Client: The target is the cyanovirin-N domain-containing protein from Psilocybe, and the binder is a small helical protein of 63 residues.
Target sequence: MFTMSLKSSTFFLFSAFAIVSARVCNNKHIIETKPLTLGSGDVIQIQRFNCSSDTAPVAHPKGVVKRDTFELNLLAASQCTEPNCFCGVPCFLDACRAVTQPIQGAHCTQLAAQLSNTPGTITIPANEGLGFILQSCEYTVFGGSATQASQYCFNDMGSAATNLFNVCGTLQGDCKATQGGQTLFVDQISL
Starting binder sequence: DERRELYRRDIPMLEEELPHLQEQLAEFLAAGGAVSPESIEALRRYIDSHRAYIREVEEKAAQ

Structure prediction before any mutation:
Amino acid sequence: MFTMSLKSSTFFLFSAFAIVSARVCNNKHIIETKPLTLGSGDVIQIQRFNCSSDTAPVAHPKGVVKRDTFELNLLAASQCTEPNCFCGVPCFLDACRAVTQPIQGAHCTQLAAQLSNTPGTITIPANEGLGFILQSCEYTVFGGSATQASQYCFNDMGSAATNLFNVCGTLQGDCKATQGGQTLFVDQISL
Amino acid sequence: DERRELYRRDIPMLEEELPHLQEQLAEFLAAGGAVSPESIEALRRYIDSHRAYIREVEEKAAQ
Repeated sequence: MFTMSLKSSTFFLFSAFAIVSARVCNNKHIIETKPLTLGSGDVIQIQRFNCSSDTAPVAHPKGVVKRDTFELNLLAASQCTEPNCFCGVPCFLDACRAVTQPIQGAHCTQLAAQLSNTPGTITIPANEGLGFILQSCEYTVFGGSATQASQYCFNDMGSAATNLFNVCGTLQGDCKATQGGQTLFVDQISL
Repeated sequence: DERRELYRRDIPMLEEELPHLQEQLAEFLAAGGAVSPESIEALRRYIDSHRAYIREVEEKAAQ
């Protein structure tokens, strides 16, 4: 009930009310960054990351699928299969979050359009996320499964990004895609 | 089958999000015009889409 009053002009006013936004990635560790050109021609950056700073290196339990890198499959006929496929699953707003440096909106709309126009799938390693960056705007995909890779479609990520921008504008914000008891997050981030 | 059980598991997770969306809408409306009408309308449609999706999942679970 903490959010009823105010907020608008001071969306971040009380840290106690930032509970939803603080859960996405508190301590991002960038593992890999590389450039990518999607269909419309602007060069974007892709970052692979995880969110654990306190996790000791652990051997995975037997039978757990492990991946050391992310994968982009740009073939138009690419599909993913349950249970870790989130293609076609709507991503519904969780929250809009205040920022200290507003995003330049054109960077978000251009990035979302590039994602929307890219065929194929994104494979995210277990316990990791991927960030897609155009200048001041980043869209990350994170979550899904702690033990298996998750798959998402570029066009669904582009749709999620577009919807986040339409609602949250130049603020940050995230949405959730829920399937099979698991949740994948898409997050609009100011850089 | 197992897929119908997964749909049943998803329903309470989806339903739990509705109060958060309504809280966000209330915050936008309380902003006194600081939030654009387009953002408010986008959020209203988001909420409507969310309810419609819950019904779709309920139908799949009830197959």
Every structure and every outcome discussed here is a computational prediction; none comes from an assay. The first trial changes Asp10 in the binder's helix 1: Asp10→Asn. What does Asp10 do, and what happens?

Consultant: In the starting design, the Asp10 side chain hydrogen-bonds to the backbone of the target's Gly180 and Gly181, and it packs against the target's Thr178, Gln179 and Gly180. The mutation is strongly disfavored by the calculation, so the starting design remains the best design so far. No trustworthy placement of the variant on the target emerges, so there are no new contacts to read. Asn is nearly the same size as Asp but carries no charge, which suggests that the negative charge matters here.

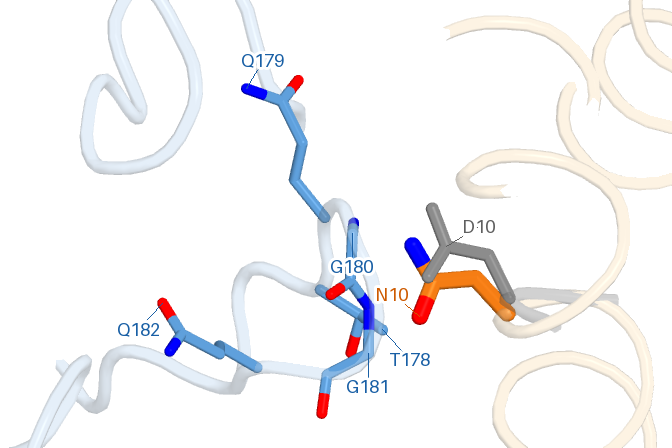
Asp10→Asn, with the old side chain in gray, the new one in orange and the target's Thr178, Gln179, Gly180, Gly181 and Gln182 in blue; the variant is laid onto the earlier design's pose. Throughout, dashed lines are the polar contacts of just the one model drawn; only those that persist from model to model count as bonds in the text.

Client: The second trial moves to helix 2, with Ser39→Leu. What does the serine touch, and does leucine suit the spot?

Consultant: Ser39 sits against the target's Val167, and its side chain hydrogen-bonds to the backbone of the target's Asn166 and Val167. With leucine there, predicted binding is greatly reduced, and the starting design is kept. The model gives no dependable position for the variant. A likely reason is that leucine's side chain is purely hydrocarbon and cannot replace the serine's hydrogen bonds, even with a valine close by.

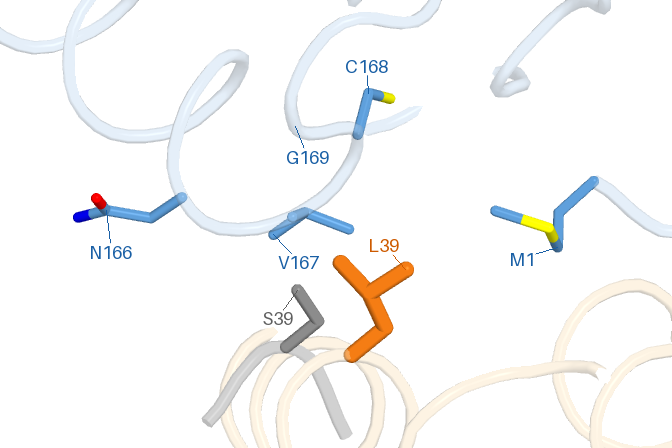
Ser39→Leu beside the target's Met1, Asn166, Val167, Cys168 and Gly169.

Client: The next trial returns to position 10 and cuts the side chain short: Asp10→Ala. The starting design still has Asp10 bonded to the backbone of the target's Gly180 and Gly181. How does alanine fare?

Consultant: It is disfavored by a wide margin, and the best design so far is still the starting one. Again the calculation cannot settle where the binder sits. Alanine has neither the charge nor any polar group to hydrogen-bond with, so the loss fits what the asparagine variant suggests about this position.

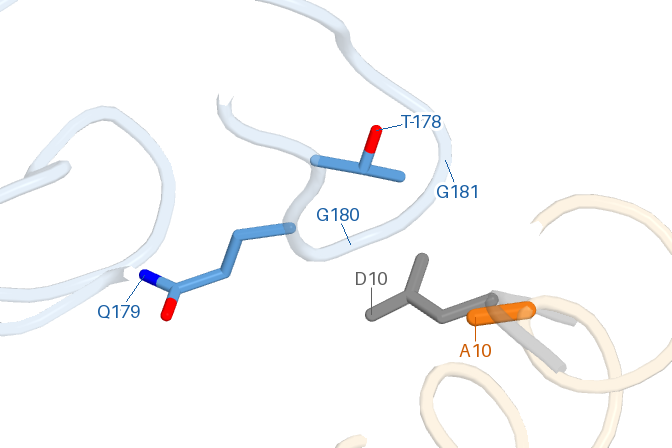
Asp10→Ala near the target's Thr178, Gln179, Gly180 and Gly181, with the variant laid onto the earlier design's pose.

Client: Now a helix 2 residue, Leu43, which packs on the target's Val167. The mutation is Leu43→Gln. Is a polar side chain acceptable there?

Consultant: Not according to the prediction: binding is expected to be much weaker, and the starting design is carried forward unchanged. The variant has no reliable pose, so its contacts are unknown. The simplest inference is that Val167 offers a greasy surface, and glutamine's polar amide is a poorer partner for it than leucine.

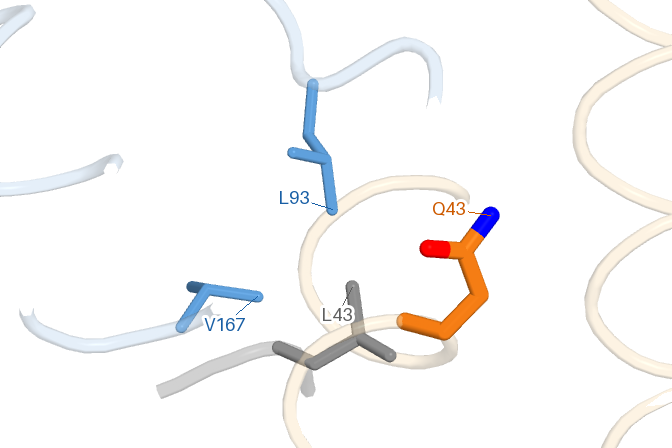
Leu43→Gln with the target's Leu93 and Val167.

Client: The following trial makes two changes together in helix 1: Glu23→Lys and Gln24→Glu. What do the two original residues contribute?

Consultant: Glu23 has no steady contact with the target. Gln24 packs on the target's Cys96, and its side chain hydrogen-bonds to that residue's backbone. The pair is heavily disfavored by the calculation, so both original residues stay. Neither new side chain can be placed with any certainty. Gln24 is the one with a contact to lose, and glutamate brings a negative charge to that site, but the two changes were made together and the blame cannot be divided between them.

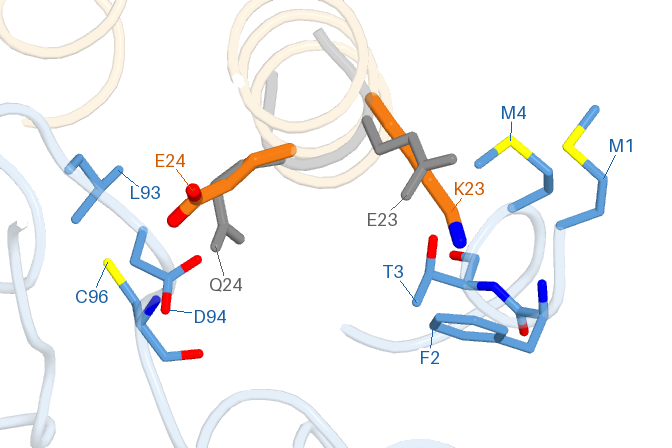
Glu23→Lys and Gln24→Glu near the target's Met1, Phe2, Thr3, Met4, Leu93, Asp94 and Cys96, with the variant laid onto the earlier design's pose.

Client: Next is Ala30→Pro, toward the end of helix 1. Does Ala30 touch the target at all?

Consultant: It makes no steady contact. Even so, predicted binding is reduced, though less drastically than in the trials before it, and the starting design remains the best design so far. The pose is not trustworthy. Since there is no direct contact to lose, the effect may run through the binder's own fold: proline lacks the backbone N-H that helices use and often disturbs them.

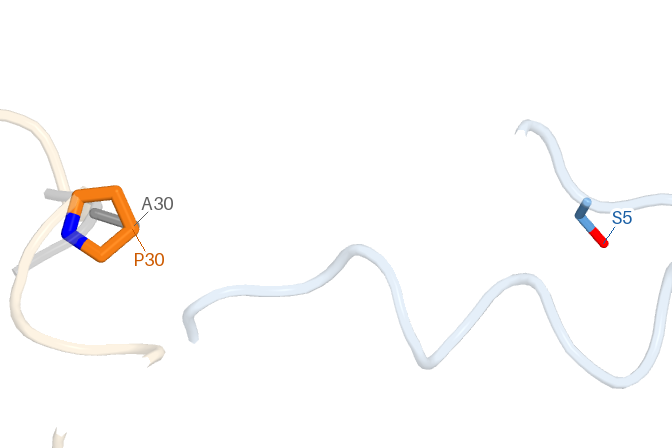
Ala30→Pro, with the target's Ser5 drawn.

Client: The next trial is Tyr46→Leu, in helix 2. Tyrosine seems to have many partners here. What are they, and what does leucine do?

Consultant: Tyr46 packs on the target's Cys91, Phe92, Leu93, Asn163 and Val167, and its side chain hydrogen-bonds to the backbone of the target's Cys91 and Leu93. Despite all that, the mutation is favored by the calculation, and the leucine variant becomes the best design so far. Leu46 keeps only the packing on the target's Phe92 and Leu93. The contact list, being shorter, does not explain the gain. One possibility is that a smaller side chain with no hydroxyl to satisfy sits more easily against those two hydrophobic residues.

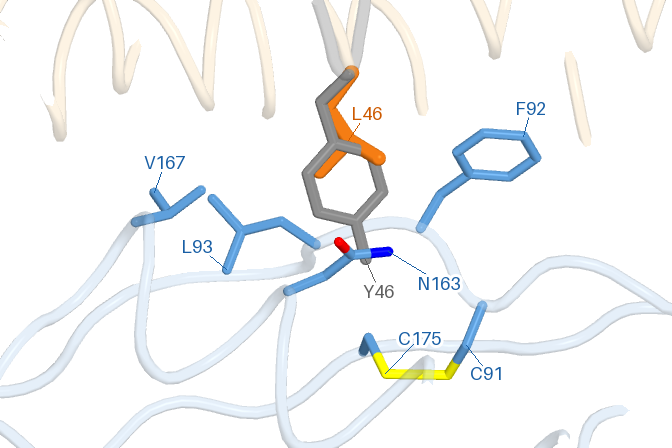
Tyr46→Leu among the target's Cys91, Phe92, Leu93, Asn163, Val167 and Cys175.

Client: With Leu46 in place, the next trial pairs Leu6→Ala in helix 1 with Ser49→Val in helix 2. What is at stake at each site?

Consultant: Leu6 packs on the target's Gly180, while Ser49 only grazes the target's Phe92. Together the two mutations greatly reduce predicted binding, and the best design so far keeps Leu6 and Ser49. Where the variant would sit is left unresolved. Alanine offers less surface to pack on Gly180, which may contribute, but no trial separates the two changes.

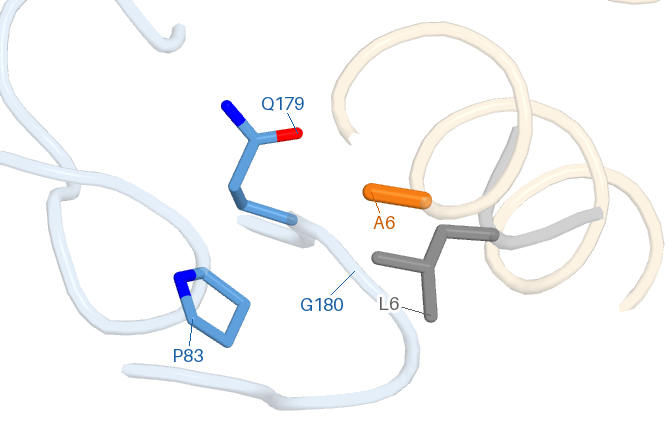
Leu6→Ala, from the trial that also carries Ser49→Val, near the target's Pro83, Gln179 and Gly180, with the variant laid onto the earlier design's pose.

Client: Now Arg9→Thr, in helix 1 next to Asp10. How much does Arg9 do at the interface?

Consultant: Very little directly: it has only a marginal contact with the target's Gly181. Threonine is nonetheless disfavored by the calculation, by a clear but not extreme amount, and Arg9 is retained. Thr9 shows the same marginal contact with Gly181, so the contacts do not explain the drop.

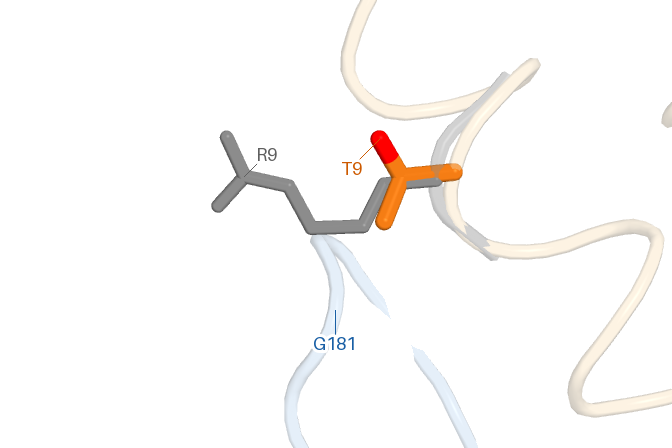
Arg9→Thr beside the target's Gly181.

Client: The next trial is Leu14→Thr, also in helix 1. What does leucine hold on to there?

Consultant: It packs on the target's Thr178. With threonine instead, predicted binding falls sharply, and the best design so far still carries Leu14. No firm pose comes out for the variant. Threonine is smaller and more polar than leucine, so a loss of hydrophobic packing is a reasonable inference, though it cannot be checked against a pose.

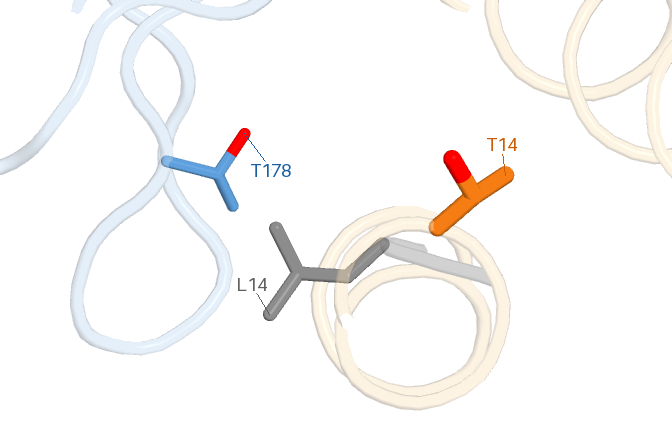
Leu14→Thr with the target's Thr178.

Client: Position 10 comes up again, this time with the charge retained: Asp10→Glu. The aspartate still bonds to the backbone of the target's Gly180 and Gly181. Is the longer acid equivalent?

Consultant: The calculation treats it as anything but equivalent. Glutamate is strongly disfavored, and Asp10 stays in the best design so far. Its placement is too uncertain to list contacts. Glutamate has the same charge but one more carbon in its side chain, so length appears to matter at this position as well as charge.

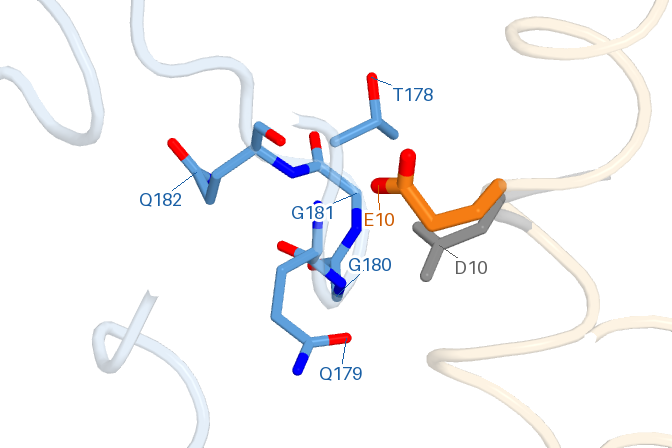
Asp10→Glu near the target's Thr178, Gln179, Gly180, Gly181 and Gln182, with the variant laid onto the earlier design's pose.

Client: Then back to position 39 in helix 2, with Ser39→Arg. Serine's side chain bonds to the backbone of the target's Asn166 and Val167. What does a long, positively charged residue do in its place?

Consultant: Predicted binding is improved by a large margin, and this variant becomes the best design so far, now with both Leu46 and Arg39. The arginine side chain hydrogen-bonds to the backbone of the target's Val167 and Cys168 and packs on both residues. A plausible reason is that arginine stays polar enough for hydrogen bonds, as serine is, while its greater length adds packing.

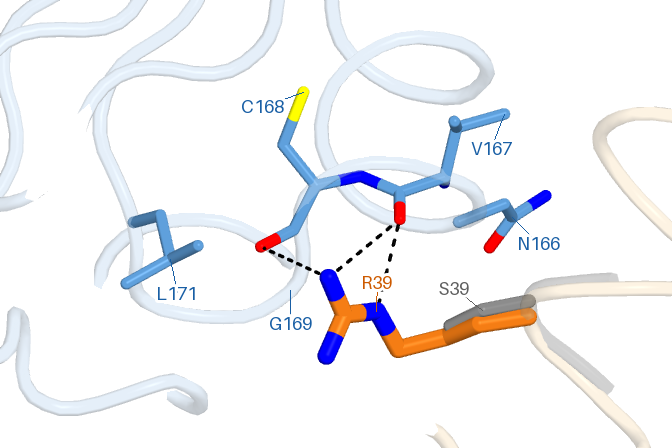
Ser39→Arg among the target's Asn166, Val167, Cys168, Gly169 and Leu171.

Client: The next trial tests the new residue directly: Arg39→Ile. Arg39 now bonds to the backbone of the target's Val167 and Cys168. Can a hydrophobic side chain take over?

Consultant: The prediction says no, and emphatically: binding is computed to be far weaker, so Arg39 is kept. The model finds no pose worth reading. Isoleucine can pack but cannot form side-chain hydrogen bonds, which is the same shortcoming inferred for leucine at this position.

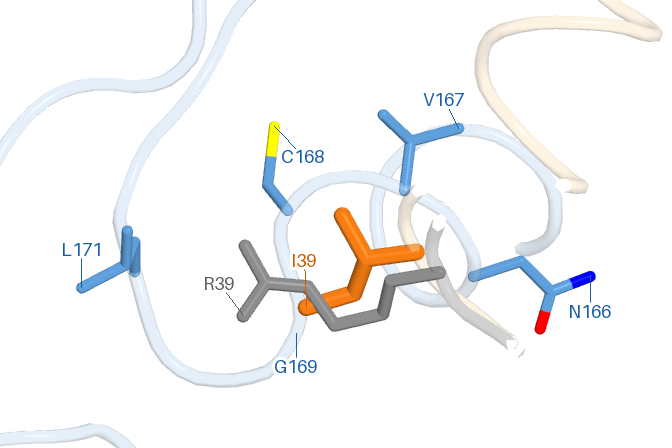
Arg39→Ile near the target's Asn166, Val167, Cys168, Gly169 and Leu171, with the variant laid onto the earlier design's pose.

Client: One more substitution at position 10: Asp10→Tyr. The aspartate's contacts are still the target's Thr178, Gln179, Gly180 and Gly181. Does a large aromatic residue find a use for them?

Consultant: Tyrosine is strongly disfavored by the calculation, and the best design so far keeps Asp10. The variant's position on the target stays unclear. Tyrosine is much bulkier than aspartate and has no negative charge, so it departs from the original residue in both respects that seem to count here.

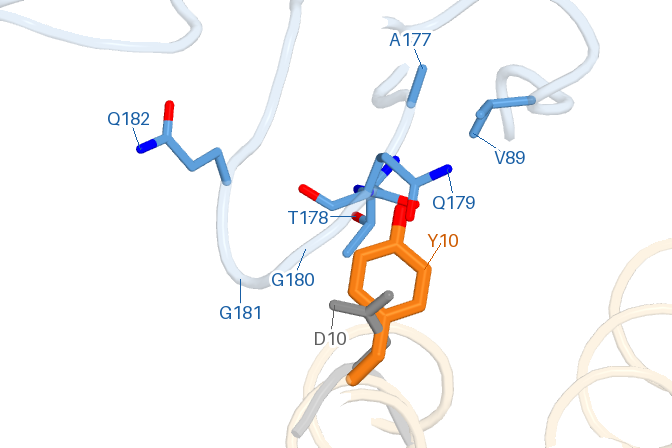
Asp10→Tyr near the target's Val89, Ala177, Thr178, Gln179, Gly180, Gly181 and Gln182, with the variant laid onto the earlier design's pose.

Client: The next trial changes two neighbors in helix 1: His20→Asn and Leu21→Met. What do they touch beforehand?

Consultant: His20 hydrogen-bonds to the target's Asp94, and Leu21 packs on the target's Phe92 and Leu93. The pair is favored by the calculation and enters the best design so far. Asn20 still hydrogen-bonds to Asp94, and Met21 still packs on Phe92 and Leu93. Both replacements preserve the character of the originals, polar and hydrophobic respectively. The listed contacts do not show where the gain comes from, and it cannot be assigned to either mutation alone.

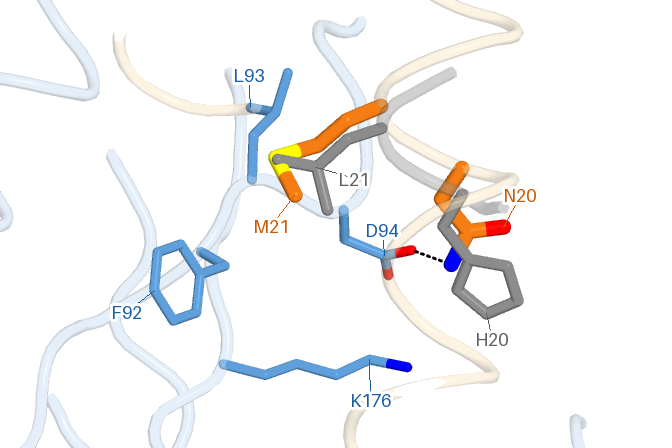
His20→Asn and Leu21→Met with the target's Phe92, Leu93, Asp94 and Lys176.

Client: Next is Glu17→Asp, in helix 1. What does Glu17 do in the current design?

Consultant: It packs on the target's Lys176 and hydrogen-bonds to the target's Thr178. Shortening it leaves predicted binding essentially unchanged, so the best design so far is not replaced. Asp17 forms a salt bridge with Lys176 but no longer bonds to Thr178, and the binder's Arg39 loses its packing on the target's Val167. The negative charge facing Lys176 is present in both versions, which may be why the result is so even.

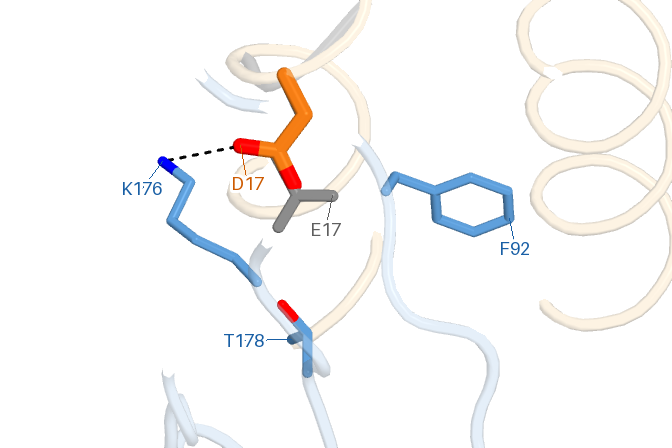
Glu17→Asp with the target's Phe92, Lys176 and Thr178.

Client: The next trial is His50→Asn, in helix 2. The histidine packs on the target's Phe92. Does asparagine manage the same?

Consultant: It does pack on Phe92, and predicted binding is about the same; the best design so far keeps His50. Other contacts shift. Leu14 and Glu17 of the binder now reach Phe92, but Glu17 also comes near the target's Asp94, a like charge, and loses its bond to Thr178. Leu46 gives up its packing on the target's Phe92 and Leu93. These gains and losses may roughly cancel.

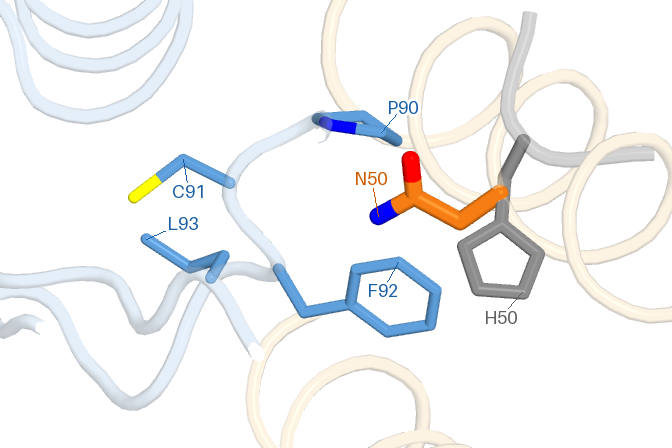
His50→Asn with the target's Pro90, Cys91, Phe92 and Leu93.

Client: And His50→Ser, at the same position, with a smaller side chain still?

Consultant: Predicted binding is again unchanged to any meaningful degree, and the design with His50 is carried forward. Ser50 still packs on the target's Phe92. The binder's Leu14, Glu17 and Ile54 gain contact with Phe92, while Leu46 loses its packing on Phe92 and Leu93. Since asparagine and serine both hold even with histidine, the aromatic ring does not seem essential here.

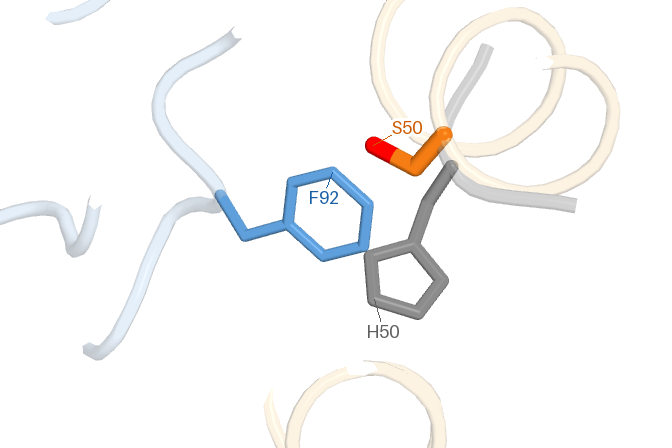
His50→Ser with the target's Phe92.

Client: Which design is the overall best, then?

Consultant: It is the one carrying Tyr46→Leu, Ser39→Arg, His20→Asn and Leu21→Met, and its predicted binding is far better than that of the starting design.
Final binder sequence: DERRELYRRDIPMLEEELPNMQEQLAEFLAAGGAVSPERIEALRRLIDSHRAYIREVEEKAAQ

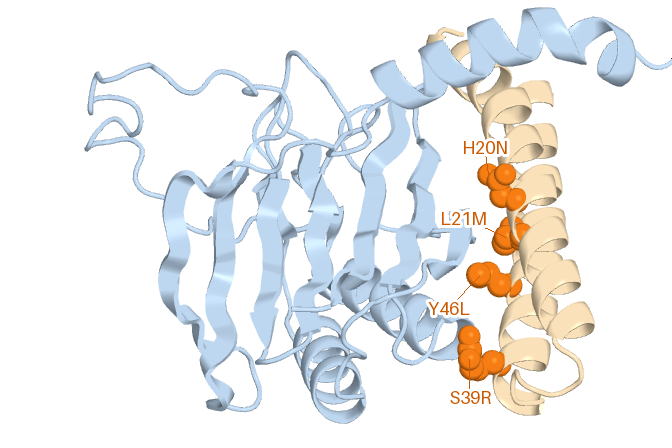
The whole final complex, with the target in pale blue, the binder in pale orange and the side chains that differ from the start as orange spheres.

Client: What does this target want from a binder?

Consultant: The predictions favor a short, negatively charged side chain at position 10, facing the backbone of the target's Gly180 and Gly181. Aspartate is preferred there over asparagine, alanine, glutamate and tyrosine, so both charge and size look important. At position 39, near the target's Val167 and Cys168, they favor a polar side chain that can hydrogen-bond to the backbone, with arginine well ahead of serine; leucine and isoleucine are best avoided.

Hydrophobic residues are favored at position 43 against the target's Val167 and at position 14 against its Thr178, where the polar replacements tried both fare badly. At position 46, leucine is preferred to tyrosine beside the target's Phe92 and Leu93, a reminder that more contacts do not guarantee a better prediction.

Some positions are forgiving. An acid of either length serves at position 17 near the target's Lys176, and histidine, asparagine and serine are about equal at position 50 on Phe92. Proline at position 30 is worth avoiding, and Arg9 is worth keeping, though its contacts do not say why.

Where mutations came in pairs, the advice is softer. Asn20 with Met21 is favored as a combination, keeping a polar group by the target's Asp94 and a hydrophobic one on Phe92 and Leu93. Keeping Gln24 by the target's Cys96 and Leu6 by its Gly180 is the cautious choice, but Glu23 and Ser49 changed alongside them, so neither residue's importance is established on its own.